# Fitting a minibinder to a BTB domain-containing protein

A tyrosine sits on a loop of our target, a BTB domain-containing protein from Herpotrichiellaceae, offering both a broad ring and a hydrogen-bonding hydroxyl. The binding site continues along the adjoining strand and over neighbouring loops. The structures and outcomes described here all come from computation, and none is a measurement.

Target sequence: MATTLKVLIFRGTPDGPSSRHTALFIETSNGSNLMVHIIGQAPYFTKAMKENIEPRQSTKFLNEISVATITGKTIAQIGAVLYSTPIQSSSGWNCHNWVRDALQRLVDKHWIIASEQSLAVTRMMNVVNGS

Starting binder: LRRLSPEERAEAAVIGLLQLKDDGSGPNSKVVILPPDAKEPSTSPAEAVAALERGRPGRPSPRFVDLMVAAARKRMPELTEAEARALIEEMLRQ

Predicted complex (target, then binder):
Amino acid sequence: MATTLKVLIFRGTPDGPSSRHTALFIETSNGSNLMVHIIGQAPYFTKAMKENIEPRQSTKFLNEISVATITGKTIAQIGAVLYSTPIQSSSGWNCHNWVRDALQRLVDKHWIIASEQSLAVTRMMNVVNGS
Amino acid sequence: LRRLSPEERAEAAVIGLLQLKDDGSGPNSKVVILPPDAKEPSTSPAEAVAALERGRPGRPSPRFVDLMVAAARKRMPELTEAEARALIEEMLRQ
């Protein structure tokens, strides 16, 4: 079973580079899906995970970035690794850093490669920063 | 590390609720509960907001809801108090 991994970017309310939001999205070929992210703002973040959603239907959906295709892992296995990613308390740390850190954990397990993570983070930040 | 005021915590709560509201959820969407040895799956927006307010799950206090209404109006100044309150209450129910 092949699972696709994407970064999703959403507009803020009100929208601007500092209010945009990023999440990780996992879909399988059989139609199952899962979104994993942190919500709120520093230092008050909470982890969130939902299944069976249609994020591209959101009026706030801005863009999506393909990260990788993962074979041989279930959506639950991938979701658990992403969800376990620690929330940091350092100044300026936010949901975009959480996404970067979560992808690094997949790199560390060799489920995706380092260039997939670095390219996705670069593309994500280009969308977040507004052009 | 500066500790945030109740008003700043309420703003963080409003931002989090908006991010949940705007995620593309529908009637068949479900919060995922992790395998048995996983810790702390959040089960509802109201419980998450109460944890933000008081450090434990439950329901947010009426006073904290009032602060969230004020934060929502600051962020979306076109909303009346009644509209902002209805929005906050709806977001807490999902």

The 94-residue binder gathers Leu4, Arg9 and Leu52 around that tyrosine, Tyr44. Its first helix crosses target Ile39, Gly40 and Gln41, and its short strand pairs with target Met49 and Glu51. Each candidate mutates the best binder so far, called the reference, and is compared with it.

## The first helix and the loop before it

The first candidate combines Glu11Asp and Asp23Ala, and it is predicted to strengthen binding. In the first helix, Glu11 only grazes target Gln41, whereas the shorter Asp11 hydrogen bonds to it. At the helix's end, Ala23 still rests on target Met35 but gives up the aspartate's salt bridge to Lys50.

That lysine now bonds to the backbone of binder Leu20 and Gly24, while the following binder loop loses several hydrogen bonds. Removing the charge may free the lysine to cap the helix, though neither mutation can be credited alone. Both enter the reference.

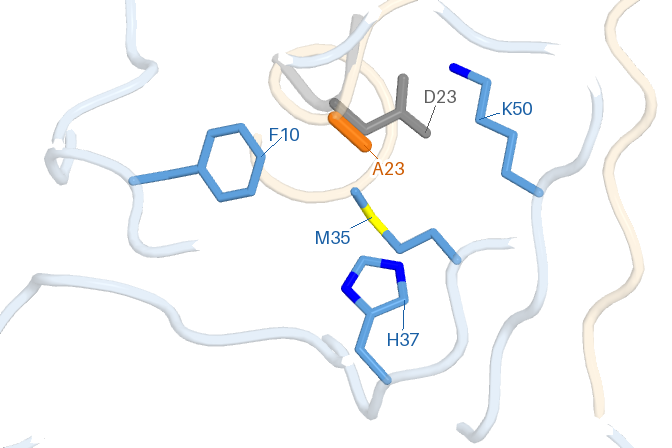
Asp23Ala, with the old side chain in gray, the new one in orange, and target Phe10, Met35, His37 and Lys50 in blue. Each close-up shows one of several predicted models, with close polar atoms joined by dashes; the text counts only contacts that most of the models share.

Leu20Phe, in the same helix, is predicted to weaken binding. Leucine lies against target Ile39, and the ring adds contact with Ala48 and Lys50 while keeping the backbone hydrogen bond. However, binder Leu34 loses its packing against target Lys47, as does binder Arg75 against target Pro14. The added bulk may shift the binder, so leucine stays.

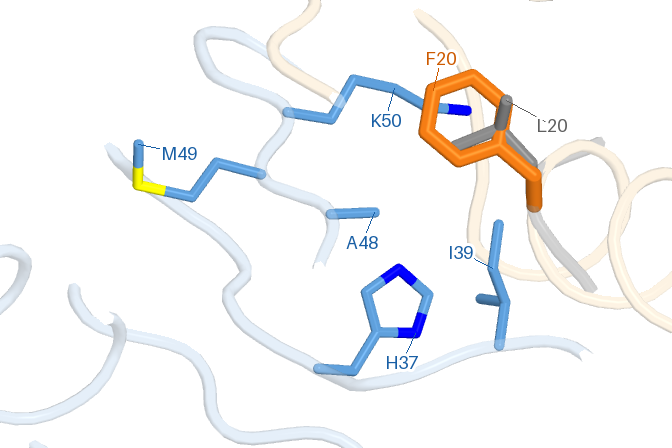
Leu20Phe beside target Ile39, Ala48 and Lys50.

With Arg2Trp, predicted binding is essentially unchanged. Arg2, in the opening loop, merely brushes target Pro43, and tryptophan finds no lasting partner. A large hydrophobic group presumably offers little without a surface to cover, and the mutation is not kept.

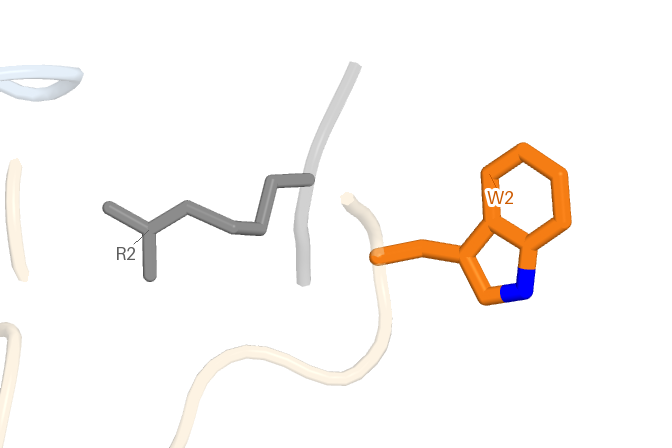
Arg2Trp, with the old binder overlaid on the new pose and no target residue near enough to draw.

Together, Asp22Tyr and Lys30Asn are predicted to destabilize the complex. On the helix, Tyr22 repeats the aspartate's backbone bond to target Ser58 and its contact with Lys60. On the strand, Asn30 loses the lysine's backbone pairing and packing with target Glu51, and binder Val32 and Ile33 lose packing too, as Asp11 does its hydrogen bond. A loosened strand is a plausible cause, although the mutations are not separated. Both are dropped.

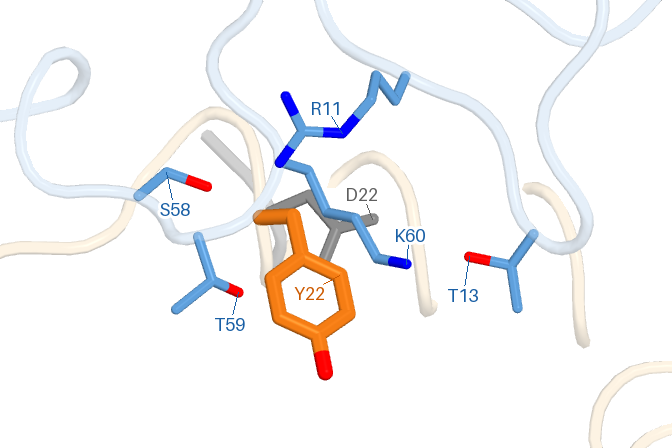
Asp22Tyr near target Thr13, Ser58 and Lys60.

## Loops and helices around the site

Two loop mutations, Leu4Phe and Asn28Gly, leave predicted stability about where it was. Phe4 fails to keep the leucine's hold on target Pro43 and Tyr44, suggesting that this contact is dispensable. Gly28 retains the hydrogen bond to target Asn52, which needs only the binder's backbone. The reference stands.

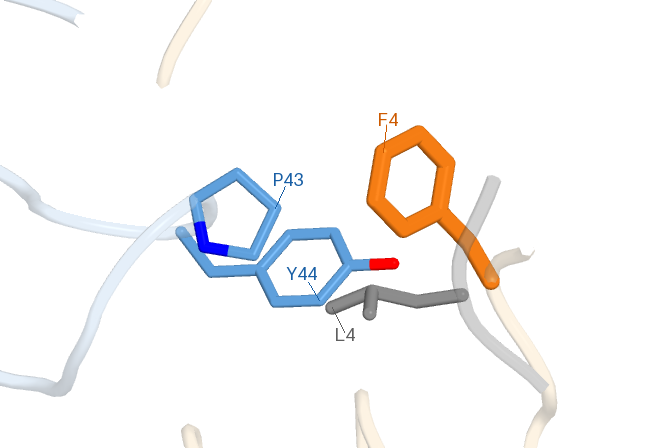
Leu4Phe with target Pro43 and Tyr44.

Pairing Leu20Val with Met76Val is predicted to weaken binding sharply. In the reference, Leu20 meets target Ile39 and Lys50, while Met76 reaches from a loop to target Thr13. The variant cannot be placed reliably, so its contacts are unknown. Valine is shorter than either residue and less suited to a helix than leucine, which could matter, but the blame cannot be divided. Neither is retained.

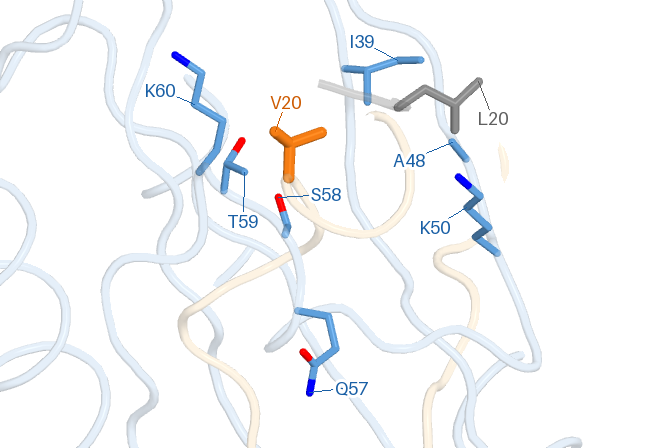
Leu20Val overlaid on the earlier design's pose, near target Ile39, Ala48 and Lys50.

Ser25Asn with Arg75Lys makes little difference to predicted binding. Asn25 keeps the loop's backbone bond to target Glu54 and adds a hydrogen bond to Lys50. In the third helix, Lys75 leans on target Thr13, replacing the arginine's bond to that residue's backbone and its contact with Pro14. The gains and losses may cancel, and the reference is unchanged.

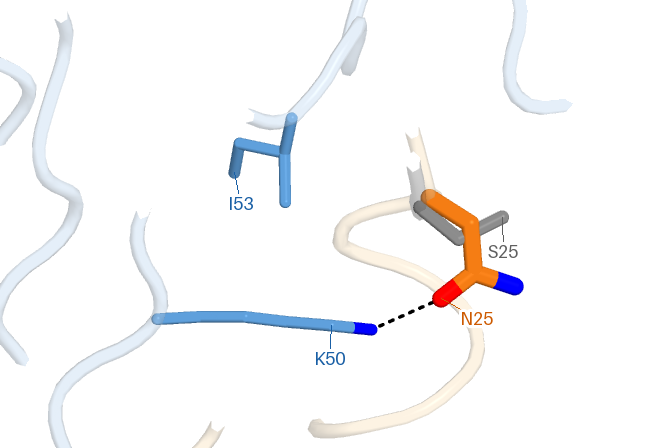
Ser25Asn next to target Lys50 and Ile53.

Ile15Tyr and Ala23Met, both in the first helix, are predicted to destabilize the complex greatly. Ile15 covers target Gly40 and Gln41; tyrosine keeps Gln41, leaves Gly40 and bonds to the backbone of target Ser19. Met23 extends beyond target Met35 to Phe10 and His37. These added contacts do not explain the loss, though one or both larger side chains may keep the helix from seating well. The pair is discarded.

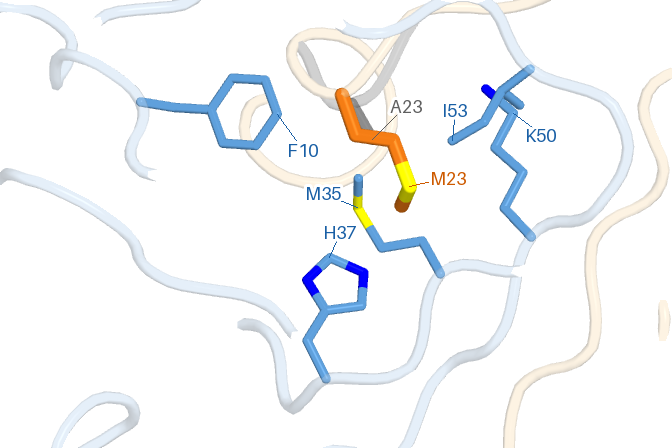
Ala23Met among target Phe10, Met35 and His37.

## The binder's strand and outlying loops

Leu34Val plus Pro41Tyr is predicted to be roughly neutral for binding. On the strand, Val34 loses the leucine's backbone pairing and packing with target Lys47, but settles against Tyr83 and keeps a backbone bond to it. This looks like an even trade. Loop residue Pro41 only skims target Tyr83, and its replacement makes no persistent contact. Neither mutation is adopted.

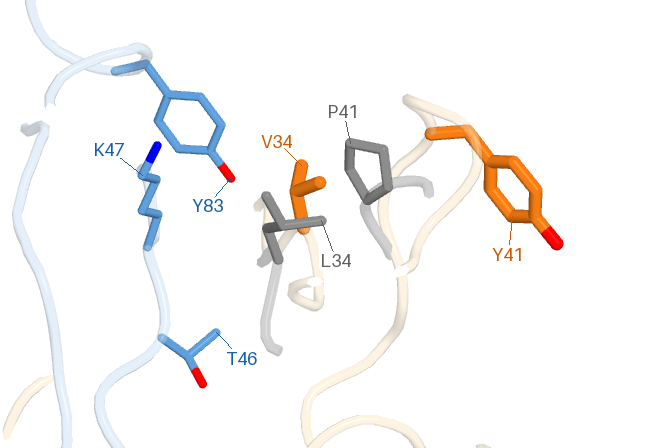
Leu34Val and Pro41Tyr with target Thr46, Lys47 and Tyr83.

For Arg2Ser with Pro41Ile, predicted stability hardly moves. Position 2 swaps a glancing contact with target Pro43 for one with Tyr44, and Ile41 loses the proline's faint touch on target Tyr83. Both loop positions appear peripheral, and the reference keeps its own residues.

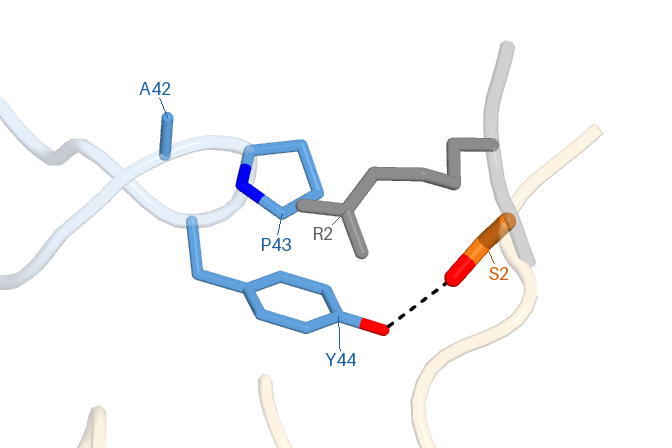
Arg2Ser near target Ala42, Pro43 and Tyr44.

Ile33Leu is predicted to stabilize the complex. Isoleucine at this strand position contacts target Thr46, while leucine reaches both Thr46 and Ala48, neighbours on one face of the target's strand. Moving the branch one carbon outward seems to fit that surface better without adding volume. The gain comes despite binder Leu34 losing its bond to target Tyr83, and binder Arg75 its contact with target Pro14. Leu33 joins Asp11 and Ala23 in the reference.

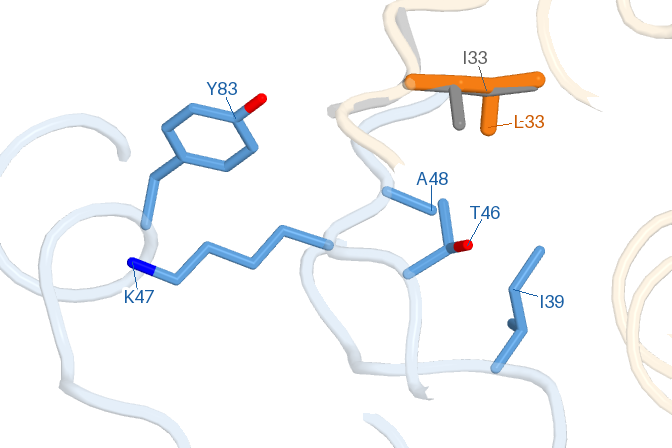
Ile33Leu facing target Ile39, Thr46 and Ala48.

## Along the target from Tyr44 to Lys50

The combination of Leu20Ile and Leu52Gly is predicted to weaken binding severely. In the reference, Leu20 offers its backbone to target Lys50, and Leu52 in the second helix presses against target Tyr44. No dependable bound arrangement emerges for the variant. Glycine removes a side chain from the tyrosine's surroundings and may loosen its helix, while isoleucine branches close to the backbone. Either could contribute, and both are set aside.

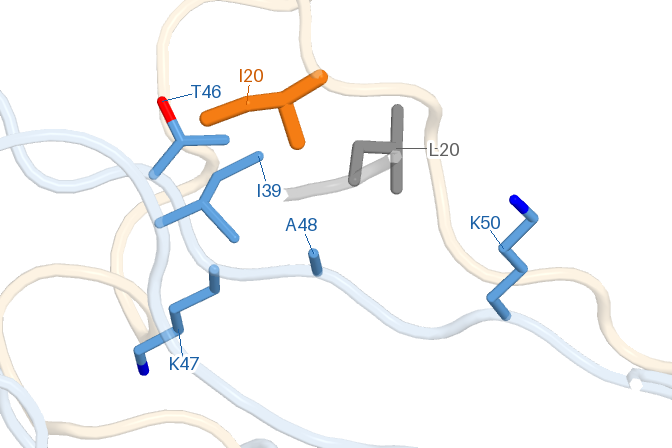
Leu20Ile overlaid on the earlier design's pose, beside target Ile39, Ala48 and Lys50.

Arg9His and Gly26Pro are predicted to destabilize the complex by a wide margin. Arg9, in the first helix, both lies against target Tyr44 and hydrogen bonds to it, while loop residue Gly26 lightly touches target Asn52 and Ile53. The variant's placement is too uncertain to read contacts from. Histidine may lack the necessary reach, or proline may forbid a turn that glycine allows. Neither goes forward.

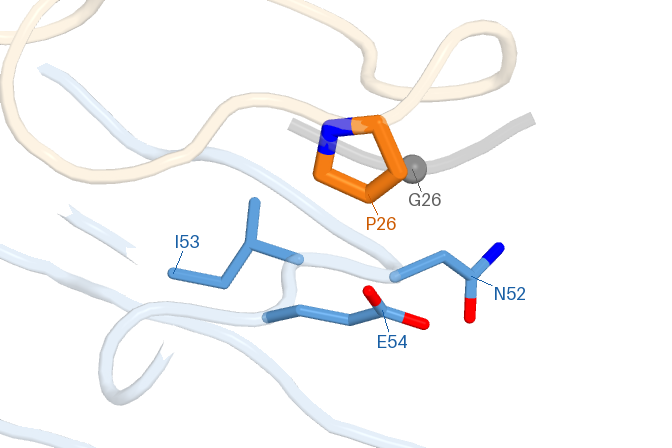
Gly26Pro alongside target Asn52, Ile53 and Glu54.

On its own, Leu20Glu is predicted to weaken binding. Glutamate keeps the backbone bond to target Lys50, adds packing and a salt bridge there, and hydrogen bonds to target His37. Meanwhile, binder Asp11 loses its bond to target Gln41. The new interactions may not repay the cost of drawing a charge out of water. Taken with the phenylalanine result, this suggests that leucine's size and nonpolar character both suit the spot, and it stays.

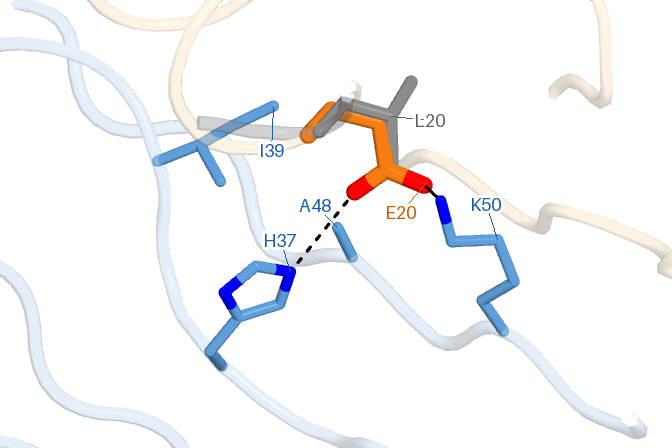
Leu20Glu with target His37, Ile39, Ala48 and Lys50.

Val32Arg has no appreciable effect on predicted binding. Arginine preserves both the backbone pairing and the packing with target Met49, and binder Pro36 picks up target Phe45. The arginine's hydrocarbon stem can probably stand in for valine. The reference keeps Val32.

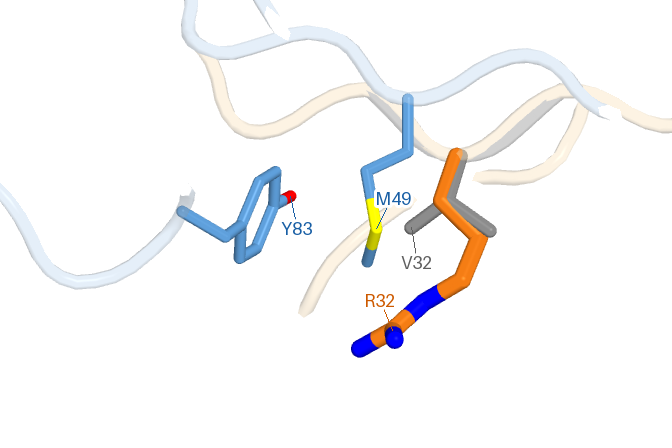
Val32Arg beside target Met49 and Tyr83.

Arg3Asn combined with Ala12Leu is predicted to destabilize the complex drastically. Arg3, in the opening loop, has no stable target partner, whereas Ala12 in the first helix sits directly against target Tyr44. The variant yields no trustworthy pose. Crowding of the tyrosine by leucine is the likelier explanation, though it is not tested alone, and both mutations are left behind.

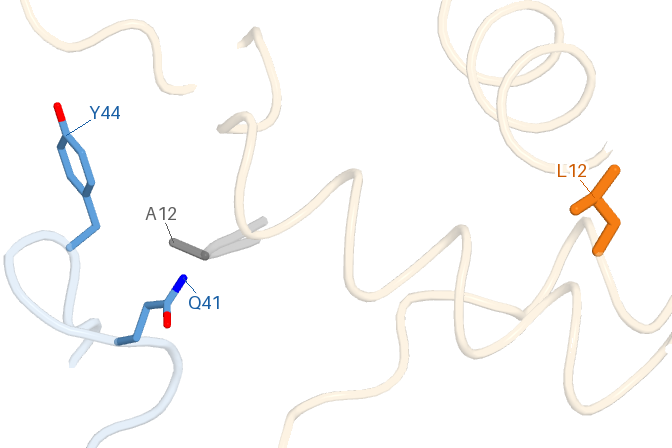
Ala12Leu overlaid on the earlier design's pose, with target Gln41 and Tyr44.

## The whole interface

The best design carries Glu11Asp, Asp23Ala and Ile33Leu. It is predicted to bind far more strongly than the starting binder, with a confidently modelled interface.

Final binder: LRRLSPEERADAAVIGLLQLKDAGSGPNSKVVLLPPDAKEPSTSPAEAVAALERGRPGRPSPRFVDLMVAAARKRMPELTEAEARALIEEMLRQ

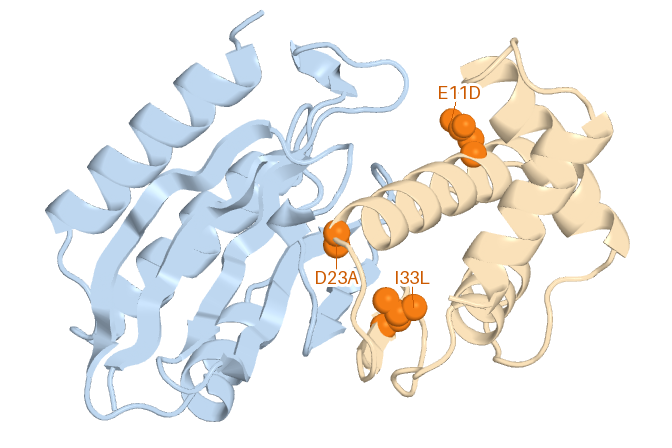
The final complex, with the target in pale blue, the binder in pale orange, and the side chains changed by Glu11Asp, Asp23Ala and Ile33Leu as orange spheres.

The predictions favor a binder that surrounds target Tyr44 with a long hydrogen-bond donor at position 9, a small residue at 12 and a hydrophobic one at 52. Along the first helix, they favor Asp11 bonding to target Gln41, Ile15 over target Gly40, and a small, neutral Ala23 by target Met35. These preferences all come from paired mutations, so each is tentative. Binder Gln19, never varied, supplies hydrogen bonds to target His21 and Gly40.

The clearest preferences are for leucine at 20, near target Lys50, and leucine at 33, across target Thr46 and Ala48. Backbone pairing through binder positions 30, 32 and 34 holds the strand in the model, with some side-chain freedom at 32 and 34. Changes at loop positions 2, 4, 28 and 41 show little effect. The predictions argue against an aromatic ring or negative charge at 20 and, less directly, against extra bulk at 12, 15 or 23, proline at 26 and glycine at 52. On this surface, they favor close fit over simply adding contacts.